Side-chain substitutions in a nanobody modelled against a RimI-like enzyme

A helical phenylalanine, with a proline-rich loop nearby in the chain, was the most distinctive residue of the site examined here. It belonged to the target, the ribosomal protein S18 acetylase RimI-like enzyme from Armatimonas.

The target sequence, possibly a single domain of the protein, was: MTIRDARPDEAGRIYAITRSAFLEYASDVPPPSALFETEAEVVKELAAGNHHALLAERDGKALGCVRYELDRRGLHFFRLAVLPSARRQGVAKALLARLEEVGRAHEKSRLWCHVRPKVSRNVALYESVGYALNGEDVMVRNGFVIPVGVMEKWL

The binder was a nanobody (VHH) with the starting sequence: EVQLLESGGGEVQPGGSLRLSCAASGFTISRSVMSWYRQAPGKQREWVSTIVPGGPTSYAESVKGRFTISRDNAKNTLYLQMSSLRAEDTAVYYCAKWTGSSSRGGEDYEIYWGQGTLVTVKP

Predicted starting complex, target first:
């Protein structure tokens, strides 16, 4: 299994892997935000360099991906996606380990993501690699309040 | 520009039925995550139902088995078929479109509301 940087021209591939991984959660309330994005938006953000992506592969076949950004808050990662056929093979842990390497290479002391506290299928996974649920955040969208948790790891 | 126009509300007796419609413009409804919400007087807006592109429908527990969400792609219109209506279903019903933005790390998304249609279930 190989973890590598995705090229900007692979944005369509990143979009497809992400959508395939999140479709089974389409009945969540609210639905995963991954299902709201368009391929054109993913292409735009990767081409502009606002977001970066890691791709997990085996024998040229995609297993999963994750996107991240770097700012003064640390390394923020999002849309950690493992294809249903590739689950329980350590793909998510491998992507998280690579994110730590990226964070250290860019002198970040913190890696973090949002999680939904009541639909936290990945909380145990994140805890197993040293993340902790440390605080709650909210997103406000046109008067609609969405409670979220923050999972973070200090390096 | 995204526009959502709800219709089909009105008065109904307990046990009755209504079909709400939401005409959409400025986007293709079949490629969007669409929901119904409702707001009773003095209460917070609450989720009722969601339909995703090519995916399943989902319902709040209070309406399961009584309400059905659907869409007509040719008319670019979302529907909520309501049956076995109860006094507790009295509310303004809102059509909602979810849209995502990748600009803020995937947690930056928007919900667009219509103006609502009133459903009154008589006591």
């Amino acid at each position: 299994m190989t973890i590598r940087d995705a090229r900007p021209d692979e944005a369509g591939r990143i979009y497809a892997i992400t959508r395939s991984a999140f479709l089974e959660y389409a009945s969540d309330v609210p639905p995963p935000s991954a299902l709201f994005e368009t391929e054109a938006e993913v292409v735009k953000e990767l081409a502009a360099g606002n977001h970066h992506a890691l791709l997990a592969e085996r024998d040229g076949k995609a297993l999963g991906c994750v996107r991240y950004e770097l700012d003064r808050r640390g390394l923020h990662f999002f849309r950690l996606a493992v294809l249903p056929s590739a689950r329980r093979q350590g793909v998510a842990k491998a992507l998280l380990a690579r994110l730590e390497e990226v964070g250290r290479a860019h002198e970040k002391s913190r890696l973090w993501c949002h999680v939904r506290p009541k639909v936290s299928r990945n909380v145990a996974l994140y805890e197993s690699v040293g993340y902790a649920l440390n605080g709650e955040d909210v997103m406000v969208r046109n008067g609609f309040v969405i409670p979220v948790g923050v999972m973070e790891k200090w390096l | 520009e995204v526009q959502l126009l709800e219709s089909g509300g009105g008065e109904v007796q307990p046990g009755g039925s209504l079909r709400l419609s939401c005409a959409a413009s400025g986007f293709t409804i079949s490629r969007s995550v669409m929901s119904w919400y409702r707001q009773a007087p003095g209460k917070q807006r609450e989720w009722v139902s969601t339909i995703v592109p090519g995916g399943p429908t989902s319902y709040a527990e209070s309406v399961k088995g009584r309400f059905t969400i659907s869409r007509d792609n040719a008319k670019n219109t979302l529907y909520l078929q309501m049956s076995s209506l109860r006094a507790e279903d009295t509310a303004v019903y809102y059509c909602a479109k979810w849209t995502g933005s990748s600009s803020r790390g995937g947690e930056d998304y928007e919900i667009y509301w219509g103006q609502g249609t009133l459903v009154t279930v008589k006591p």

All structures were computed, and every statement about binding is a prediction drawn from a modelled interface, with nothing measured. Numbering runs sequentially along each chain and follows no antibody scheme. Every substitution was in the nanobody, whose three binding loops are CDR1, CDR2 and CDR3. Each mutant was made from, and compared with, the best design so far, called the baseline.

The first mutant combined Gly100Ala, Gly105Ser and Tyr109Gly in CDR3, and the modelled interface was essentially unchanged. Neither this mutant nor the starting design could be placed reliably on the target, so there were no contacts to compare. The starting design remained the baseline.

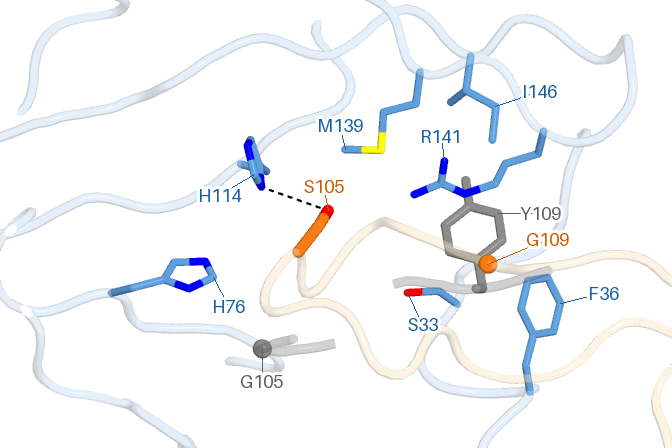
Tyr109Gly and Gly105Ser, with old side chains in gray, new ones in orange and target residues, including Ser33, Phe36 and His114, in blue. These views use one predicted model apiece and draw its polar contacts as dashes; a bond that most other predictions lack is treated as absent in the text.

Gly100Leu, made alone in CDR3, was predicted to stabilize the complex. The nanobody now took up a defined position, with Leu100 packed against target Ser33 and Phe36. Leucine probably supplied a nonpolar surface for the aromatic ring that glycine could not offer, and it may also have restrained the loop. This mutant became the baseline.

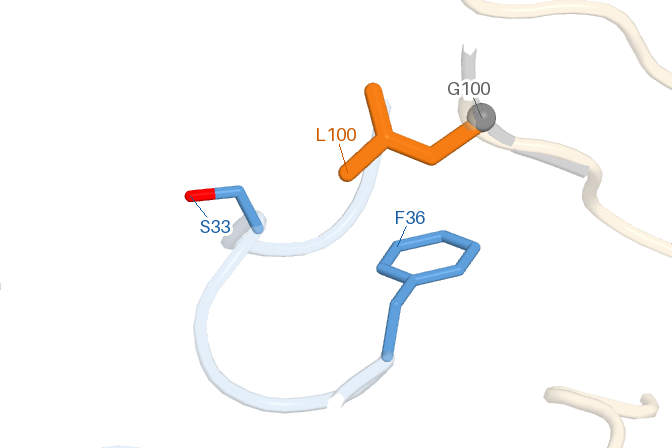
Gly100Leu beside target Ser33 and Phe36, with the old binder superposed on the new pose.

With Leu100Ala and Tyr109Gly, the modelled interface deteriorated, and the binding orientation became uncertain again. In the baseline, binder Tyr109 lay against target Pro30, Phe36, Arg116 and Ile146, and formed hydrogen bonds to Arg116 and the backbone of Ser33. Glycine lacks both ring and hydroxyl, while alanine offers far less surface than leucine. Either loss could have mattered, and neither substitution was kept.

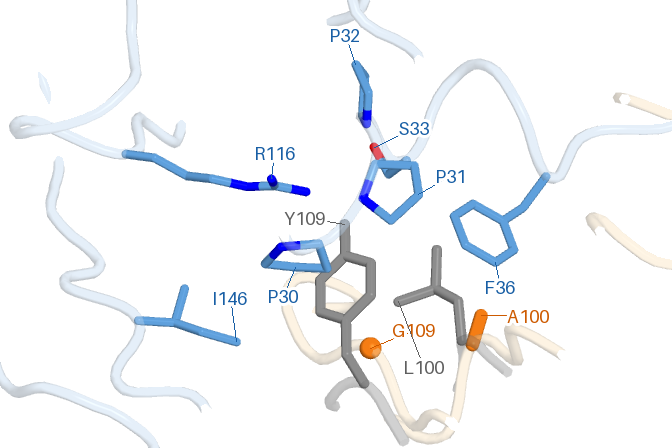
Tyr109Gly and Leu100Ala, overlaid on the earlier pose, near target Pro30, Ser33, Phe36 and Arg116.

Thr57Tyr in CDR2, paired with Tyr109Val, was predicted to destabilize the complex. Binder Thr57 had only grazed target Leu23, whereas Tyr109 had been closely engaged. The mutant gave no dependable structure, but valine, although hydrophobic, was presumably too short to replace the ring and could not reproduce the hydroxyl's bonding. An effect of the bulkier residue at position 57 could not be excluded.

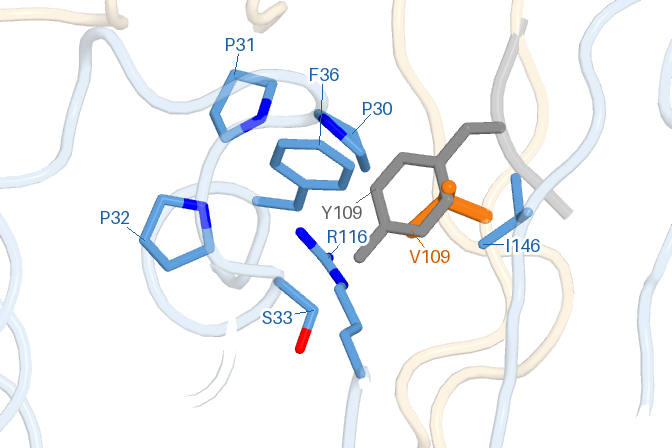
Tyr109Val among target Pro30, Ser33, Phe36, Arg116 and Ile146.

The next mutant carried Val33Trp in CDR1 and Asp108Glu in CDR3, and its modelled interface deteriorated sharply. Binder Val33 had rested on target Phe36, while binder Asp108 had packed against target Met139 and formed a salt bridge with Arg141. No clear arrangement emerged afterwards. Crowding of the phenylalanine by a large indole was a plausible cause, since the accompanying substitution preserved the negative charge.

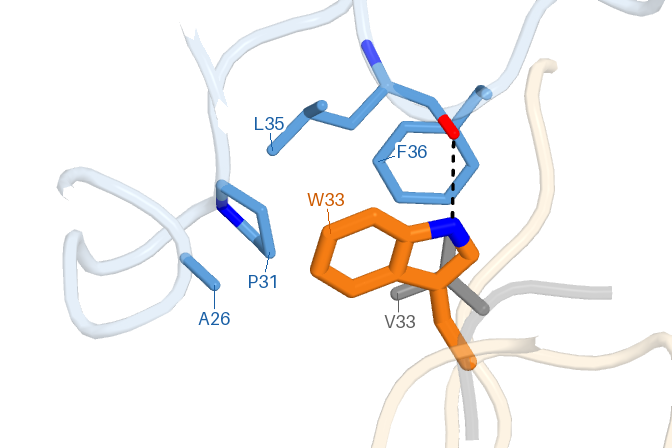
Val33Trp with target Ala26, Pro31, Leu35 and Phe36.

Pro53Tyr, Arg104Glu and Tyr109Asp together were predicted to destabilize the complex severely, leaving the nanobody without a credible placement. The backbone of Pro53, in CDR2, had been hydrogen-bonded to target Arg19, and Arg104, in CDR3, had lacked a consistent partner. Aspartate at position 109 would bring a short, charged group to a largely nonpolar patch, a likely penalty, though one inseparable from the other changes.

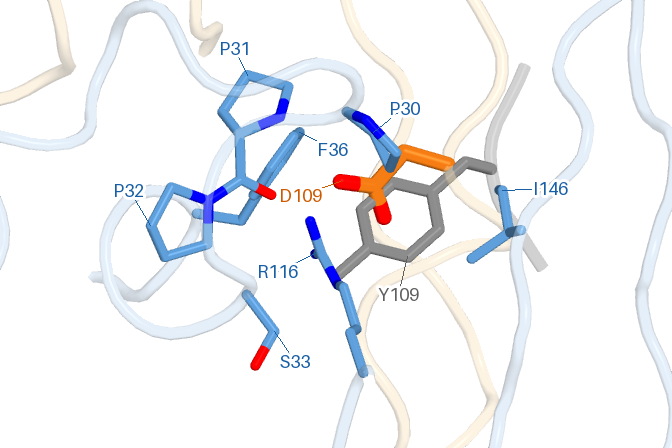
Tyr109Asp, overlaid on the earlier pose, near target Pro30, Phe36, Arg116 and Ile146.

When Thr57Leu was combined with Tyr109Glu, the modelled interface deteriorated and the new contacts could not be resolved. Glutamate might in principle pair with target Arg116, but it has no flat face to lay against target Pro30 and Phe36. The result was consistent with a need for the aromatic ring, although the light contact between position 57 and target Leu23 may also have changed. The Gly100Leu mutant remained the baseline.

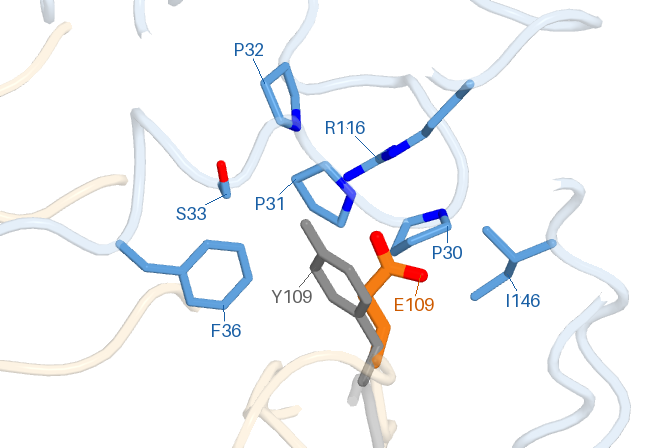
Tyr109Glu, overlaid on the earlier pose, with target Pro30, Ser33, Phe36 and Arg116.

Arg104Gly and Asp108Glu, both in CDR3, greatly improved the modelled interface. Gly104 brushed target His51, Glu69 and His76, where the arginine had held no lasting contact, and Glu108 gave up the aspartate's salt bridge to target Arg141. These local changes did not explain the gain. Elsewhere, binder Val33 and Val52 came to lie on target Pro31, and framework Trp47 on target Val29, while binder Thr50 left target Ala26 and binder Trp98 left target Val29 and Pro31. Glycine may have let the loop settle differently, but neither substitution was tested alone. Both entered the baseline.

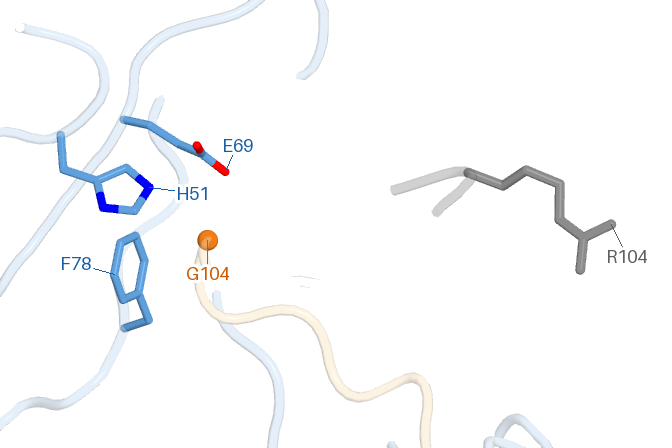
Arg104Gly near target His51, Glu69 and Phe78, with the old binder superposed on the new pose.

Gly104Arg with Glu110Arg was predicted to destabilize the complex. Binder Glu110 had lain against target Arg141, whereas Arg110 lay against Asn142, and the restored Arg104 again found no stable partner. The nanobody shifted, losing contacts at target Val29 and Pro31 and gaining others at Arg19, Leu23 and Ala26. Repulsion from target Arg141 and reduced loop flexibility were both possible causes.

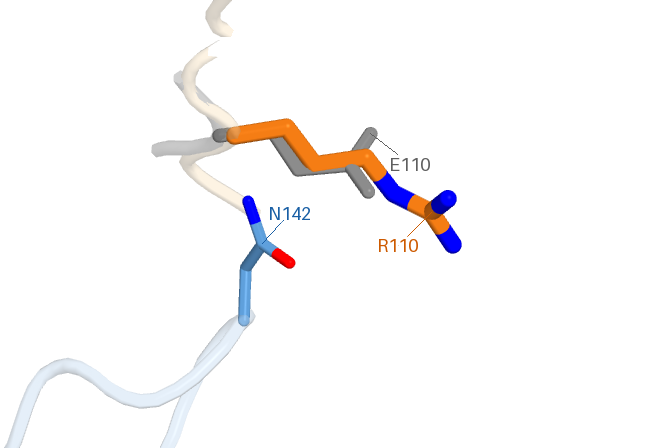
Glu110Arg beside target Asn142, with the old binder superposed on the new pose.

In the mutant bearing Leu100Asp, Gly106Arg and Glu110Asp, the modelled interface deteriorated markedly, and no trustworthy geometry was obtained. A carboxylate was probably a poor replacement for leucine against target Phe36. In addition, arginine added bulk where binder Gly106 had skimmed target His76 and His114, and aspartate shortened the side chain at position 110 that had reached target Arg141.

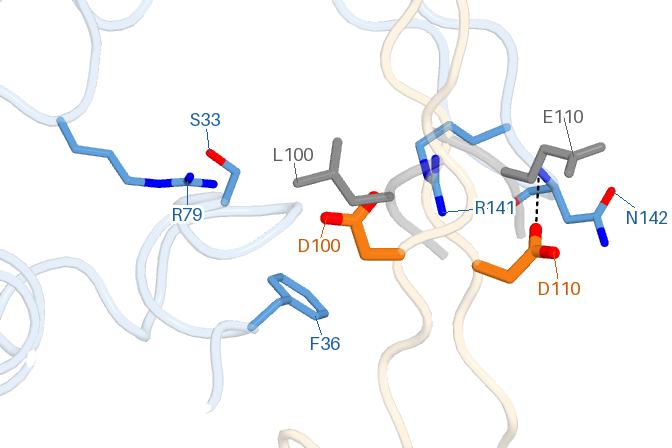
Leu100Asp and Glu110Asp with target Ser33, Phe36, Arg79, Arg141 and Asn142.

Glu107Asp, a single substitution in CDR3, was predicted to destabilize the complex. The glutamate had formed a salt bridge with target Arg116 and a hydrogen bond to Ser33, and had packed against His114 and Val148. Aspartate made only glancing contact with target Ser33 and Met139, and the nanobody moved. Because the charge was unchanged, the loss most likely reflected reach: a side chain shorter by one methylene group could not hold the same partners.

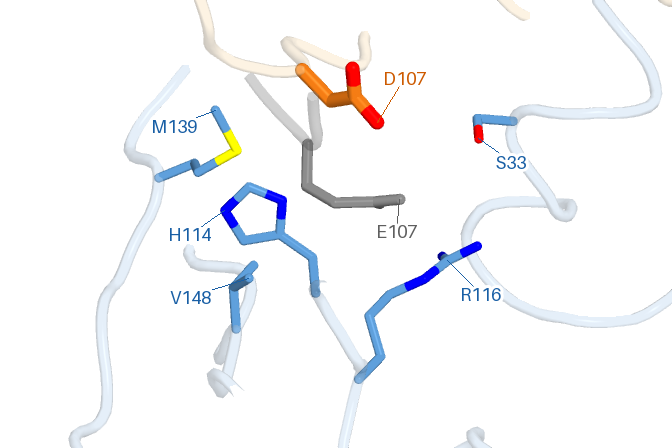
Glu107Asp among target Ser33, His114, Arg116, Met139 and Val148.

Trp98Tyr, Ser103Asn and Glu108Arg, all in CDR3, caused a large deterioration of the modelled interface, with no well-defined complex. Binder Trp98 had covered a hydrophobic surface formed by target Pro30, Phe36, Val140, Phe144 and Ile146. By contrast, binder Ser103 had scarcely met target Glu45 and His51, and Glu108 had no regular partner. The smaller, more polar ring may have fitted poorly, although the charge reversal could also have contributed.

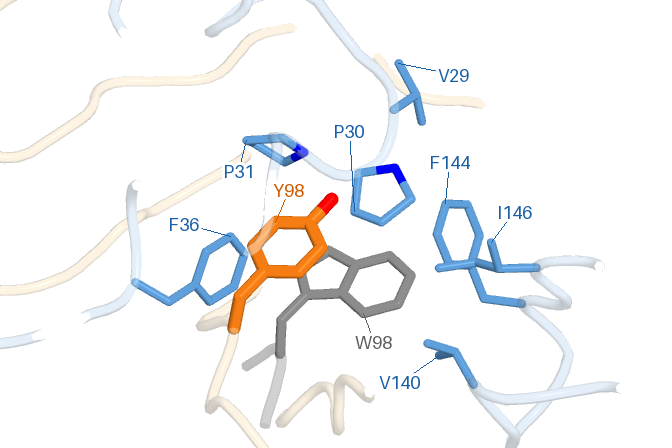
Trp98Tyr with target Pro30, Phe36, Val140, Phe144 and Ile146.

The combination of Arg31Thr in CDR1 and Trp98Val was predicted to be strongly destabilizing, and the mutant could not be positioned with confidence. Binder Arg31 had made only marginal contact with target Phe36 and Thr38. Loss of the indole was therefore the likelier explanation, suggesting that a small hydrophobic side chain could not span the surface that tryptophan covered.

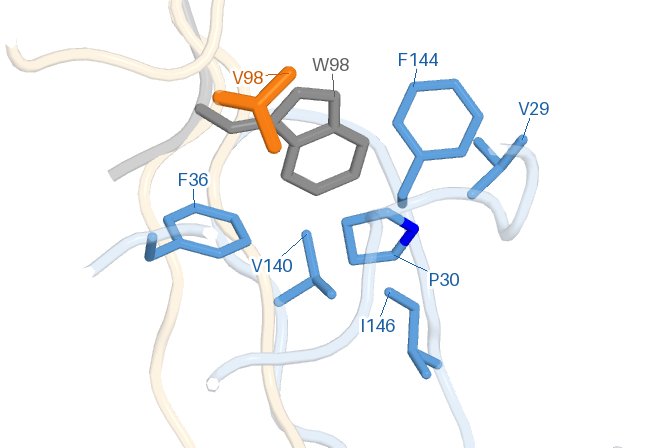
Trp98Val, overlaid on the earlier pose, near target Pro30, Phe36, Phe144 and Ile146.

With Ile111Thr alone, the modelled interface deteriorated substantially. Ile111, in CDR3, had packed against target Asn142 and shared a main-chain hydrogen bond with Arg141. Threonine retained only a faint contact with Asn142, and the nanobody changed position. Both residues are branched at the beta carbon, so the larger nonpolar side chain was probably what had held the backbone in place for bonding.

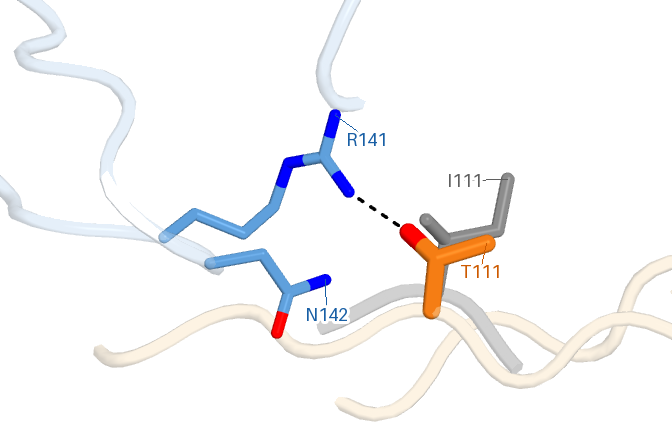
Ile111Thr beside target Arg141 and Asn142, with the old binder superposed on the new pose.

Pro56Trp, Tyr109Asp and Glu110Tyr were predicted to destabilize the complex greatly, and the binding mode was left undetermined. Pro56, in CDR2, had rested on target Arg19 and Leu23. In this baseline, binder Tyr109 packed against target Pro30, Phe36 and Val140 and was hydrogen-bonded to Arg116 and, through the main chain, to Arg141. Losing that ring was again a reasonable suspect, alongside the added bulk at position 56 and removal of the acid next to target Arg141.

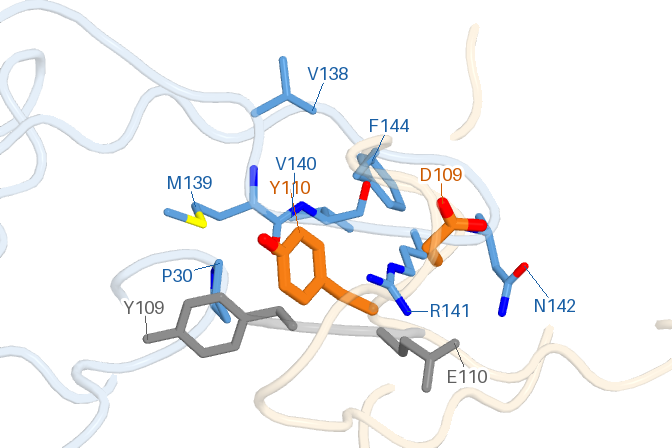
Tyr109Asp and Glu110Tyr, overlaid on the earlier pose, near target Pro30, Val140, Arg141 and Asn142.

On introduction of Pro53Gln and Leu100Lys, the modelled interface deteriorated. Gln53 preserved the backbone hydrogen bond to target Arg19, and Lys100 still lay against target Ser33 and Phe36. However, the lysine brought a positive charge close to target Arg79, and binder Glu107 lost its hydrogen bond to target Ser33. Electrostatic repulsion thus offered a plausible account.

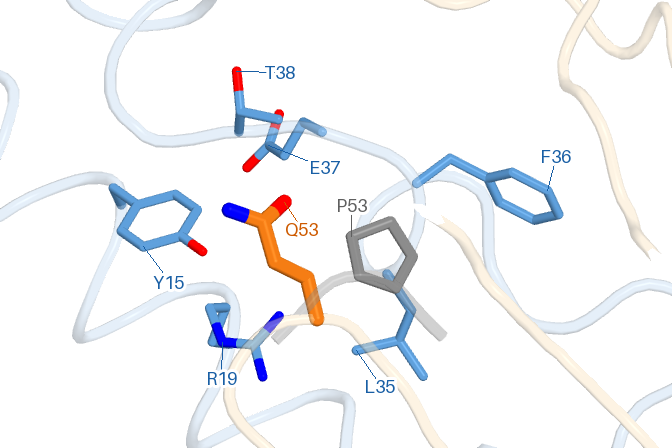
Pro53Gln with target Tyr15, Arg19, Leu35 and Thr38.

Leu100Met, Ser103Arg and Gly105Asn produced a large predicted destabilization. Methionine kept the leucine's contacts with target Ser33 and Phe36, and Arg103 lightly touched target Met139 in place of Glu45 and His51. Binder Gly105 had made a backbone hydrogen bond to target His114, whereas Asn105 packed against and bonded to target Asp137 in a shifted complex. CDR3 appeared to have been rerouted, but the contacts did not readily explain so large a loss.

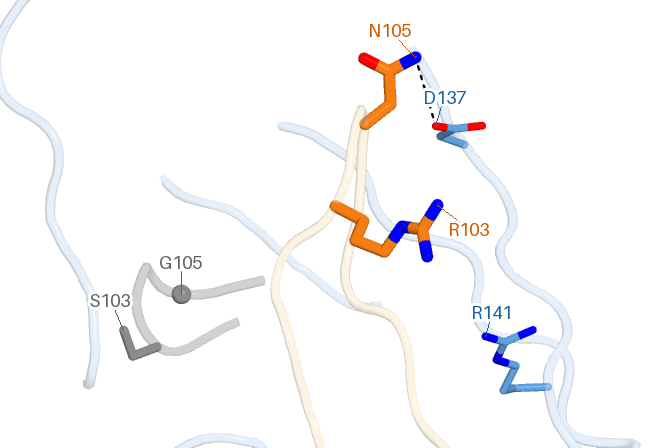
Gly105Asn and Ser103Arg near target Asp137 and Arg141, with the old binder superposed on the new pose.

Pro56Gly, Leu100His and Gly105Arg were predicted to stabilize the complex. His100 maintained the packing against target Ser33 and Phe36, where a flat, mostly neutral ring could suit the phenylalanine. Gly56 had only slight contact with target Arg19 and Leu23, and Arg105 exchanged the backbone bond to target His114 for a loose approach to Met139 and Arg141. The nanobody shifted, bringing its Trp47 and Thr50 onto target Ala26 and its Val52 onto target Arg19, at the expense of contacts with Val29 and Pro31. Similar movements had accompanied poorer mutants, so the source of the gain remained unclear. All three substitutions were retained.

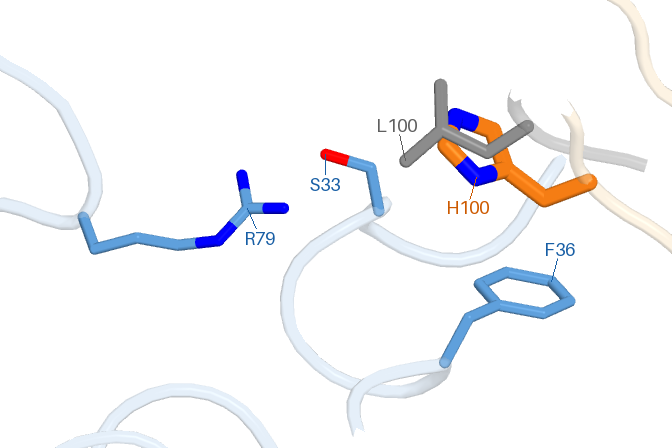
Leu100His with target Ser33, Phe36 and Arg79.

This last mutant was the best design of the series, with the sequence: EVQLLESGGGEVQPGGSLRLSCAASGFTISRSVMSWYRQAPGKQREWVSTIVPGGGTSYAESVKGRFTISRDNAKNTLYLQMSSLRAEDTAVYYCAKWTHSSSGRGEEYEIYWGQGTLVTVKP

It differed from the start by Pro56Gly, Gly100His, Arg104Gly, Gly105Arg and Asp108Glu. Its modelled interface was greatly improved over that of the starting design, although confidence in the predicted interface was only moderate.

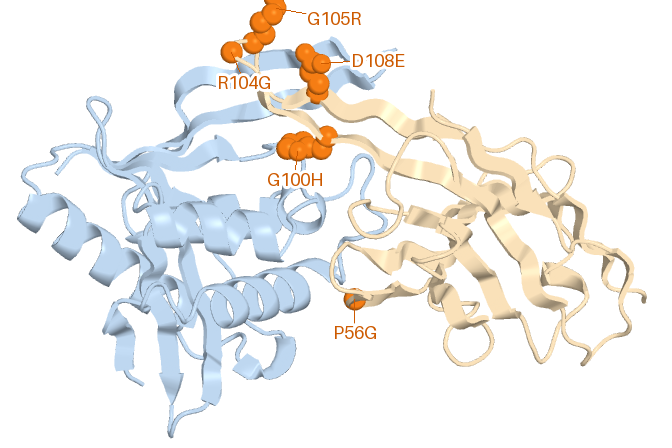
The whole final complex, with the target in pale blue, the binder in pale orange and side chains that differ from the start as orange spheres.

Overall, the predictions favored a binder that surrounded target Phe36 and the nearby prolines with nonpolar and aromatic side chains. These were a compact valine at binder position 33, tryptophan at 98, leucine or histidine at 100, and tyrosine at 109, which also formed a hydrogen bond with target Arg116. Binder Trp47, Thr50 and Val52 extended the packing across target Ala26, Leu23 and Arg19, supported by hydrogen bonds from the CDR2 backbone. Toward target Arg141, Asn142 and Phe144, the models favored glutamates at 107, 108 and 110 and isoleucine at 111. In the final complex, binder Glu108 formed the salt bridge to target Arg141, Glu107 bonded to that arginine through its own backbone, Glu110 engaged target Asn142, and Ile111 lay on target Phe144. Glycine at 104 accompanied the largest gain, perhaps by allowing CDR3 to turn.

Single substitutions argued most directly against glycine at 100, the shorter aspartate at 107 and threonine at 111. With less certainty, because they came from combined substitutions, the predictions also disfavored charged residues at 100, smaller side chains at 98 and 109, a bulky one at 33, and arginine in place of the acids at 108 and 110.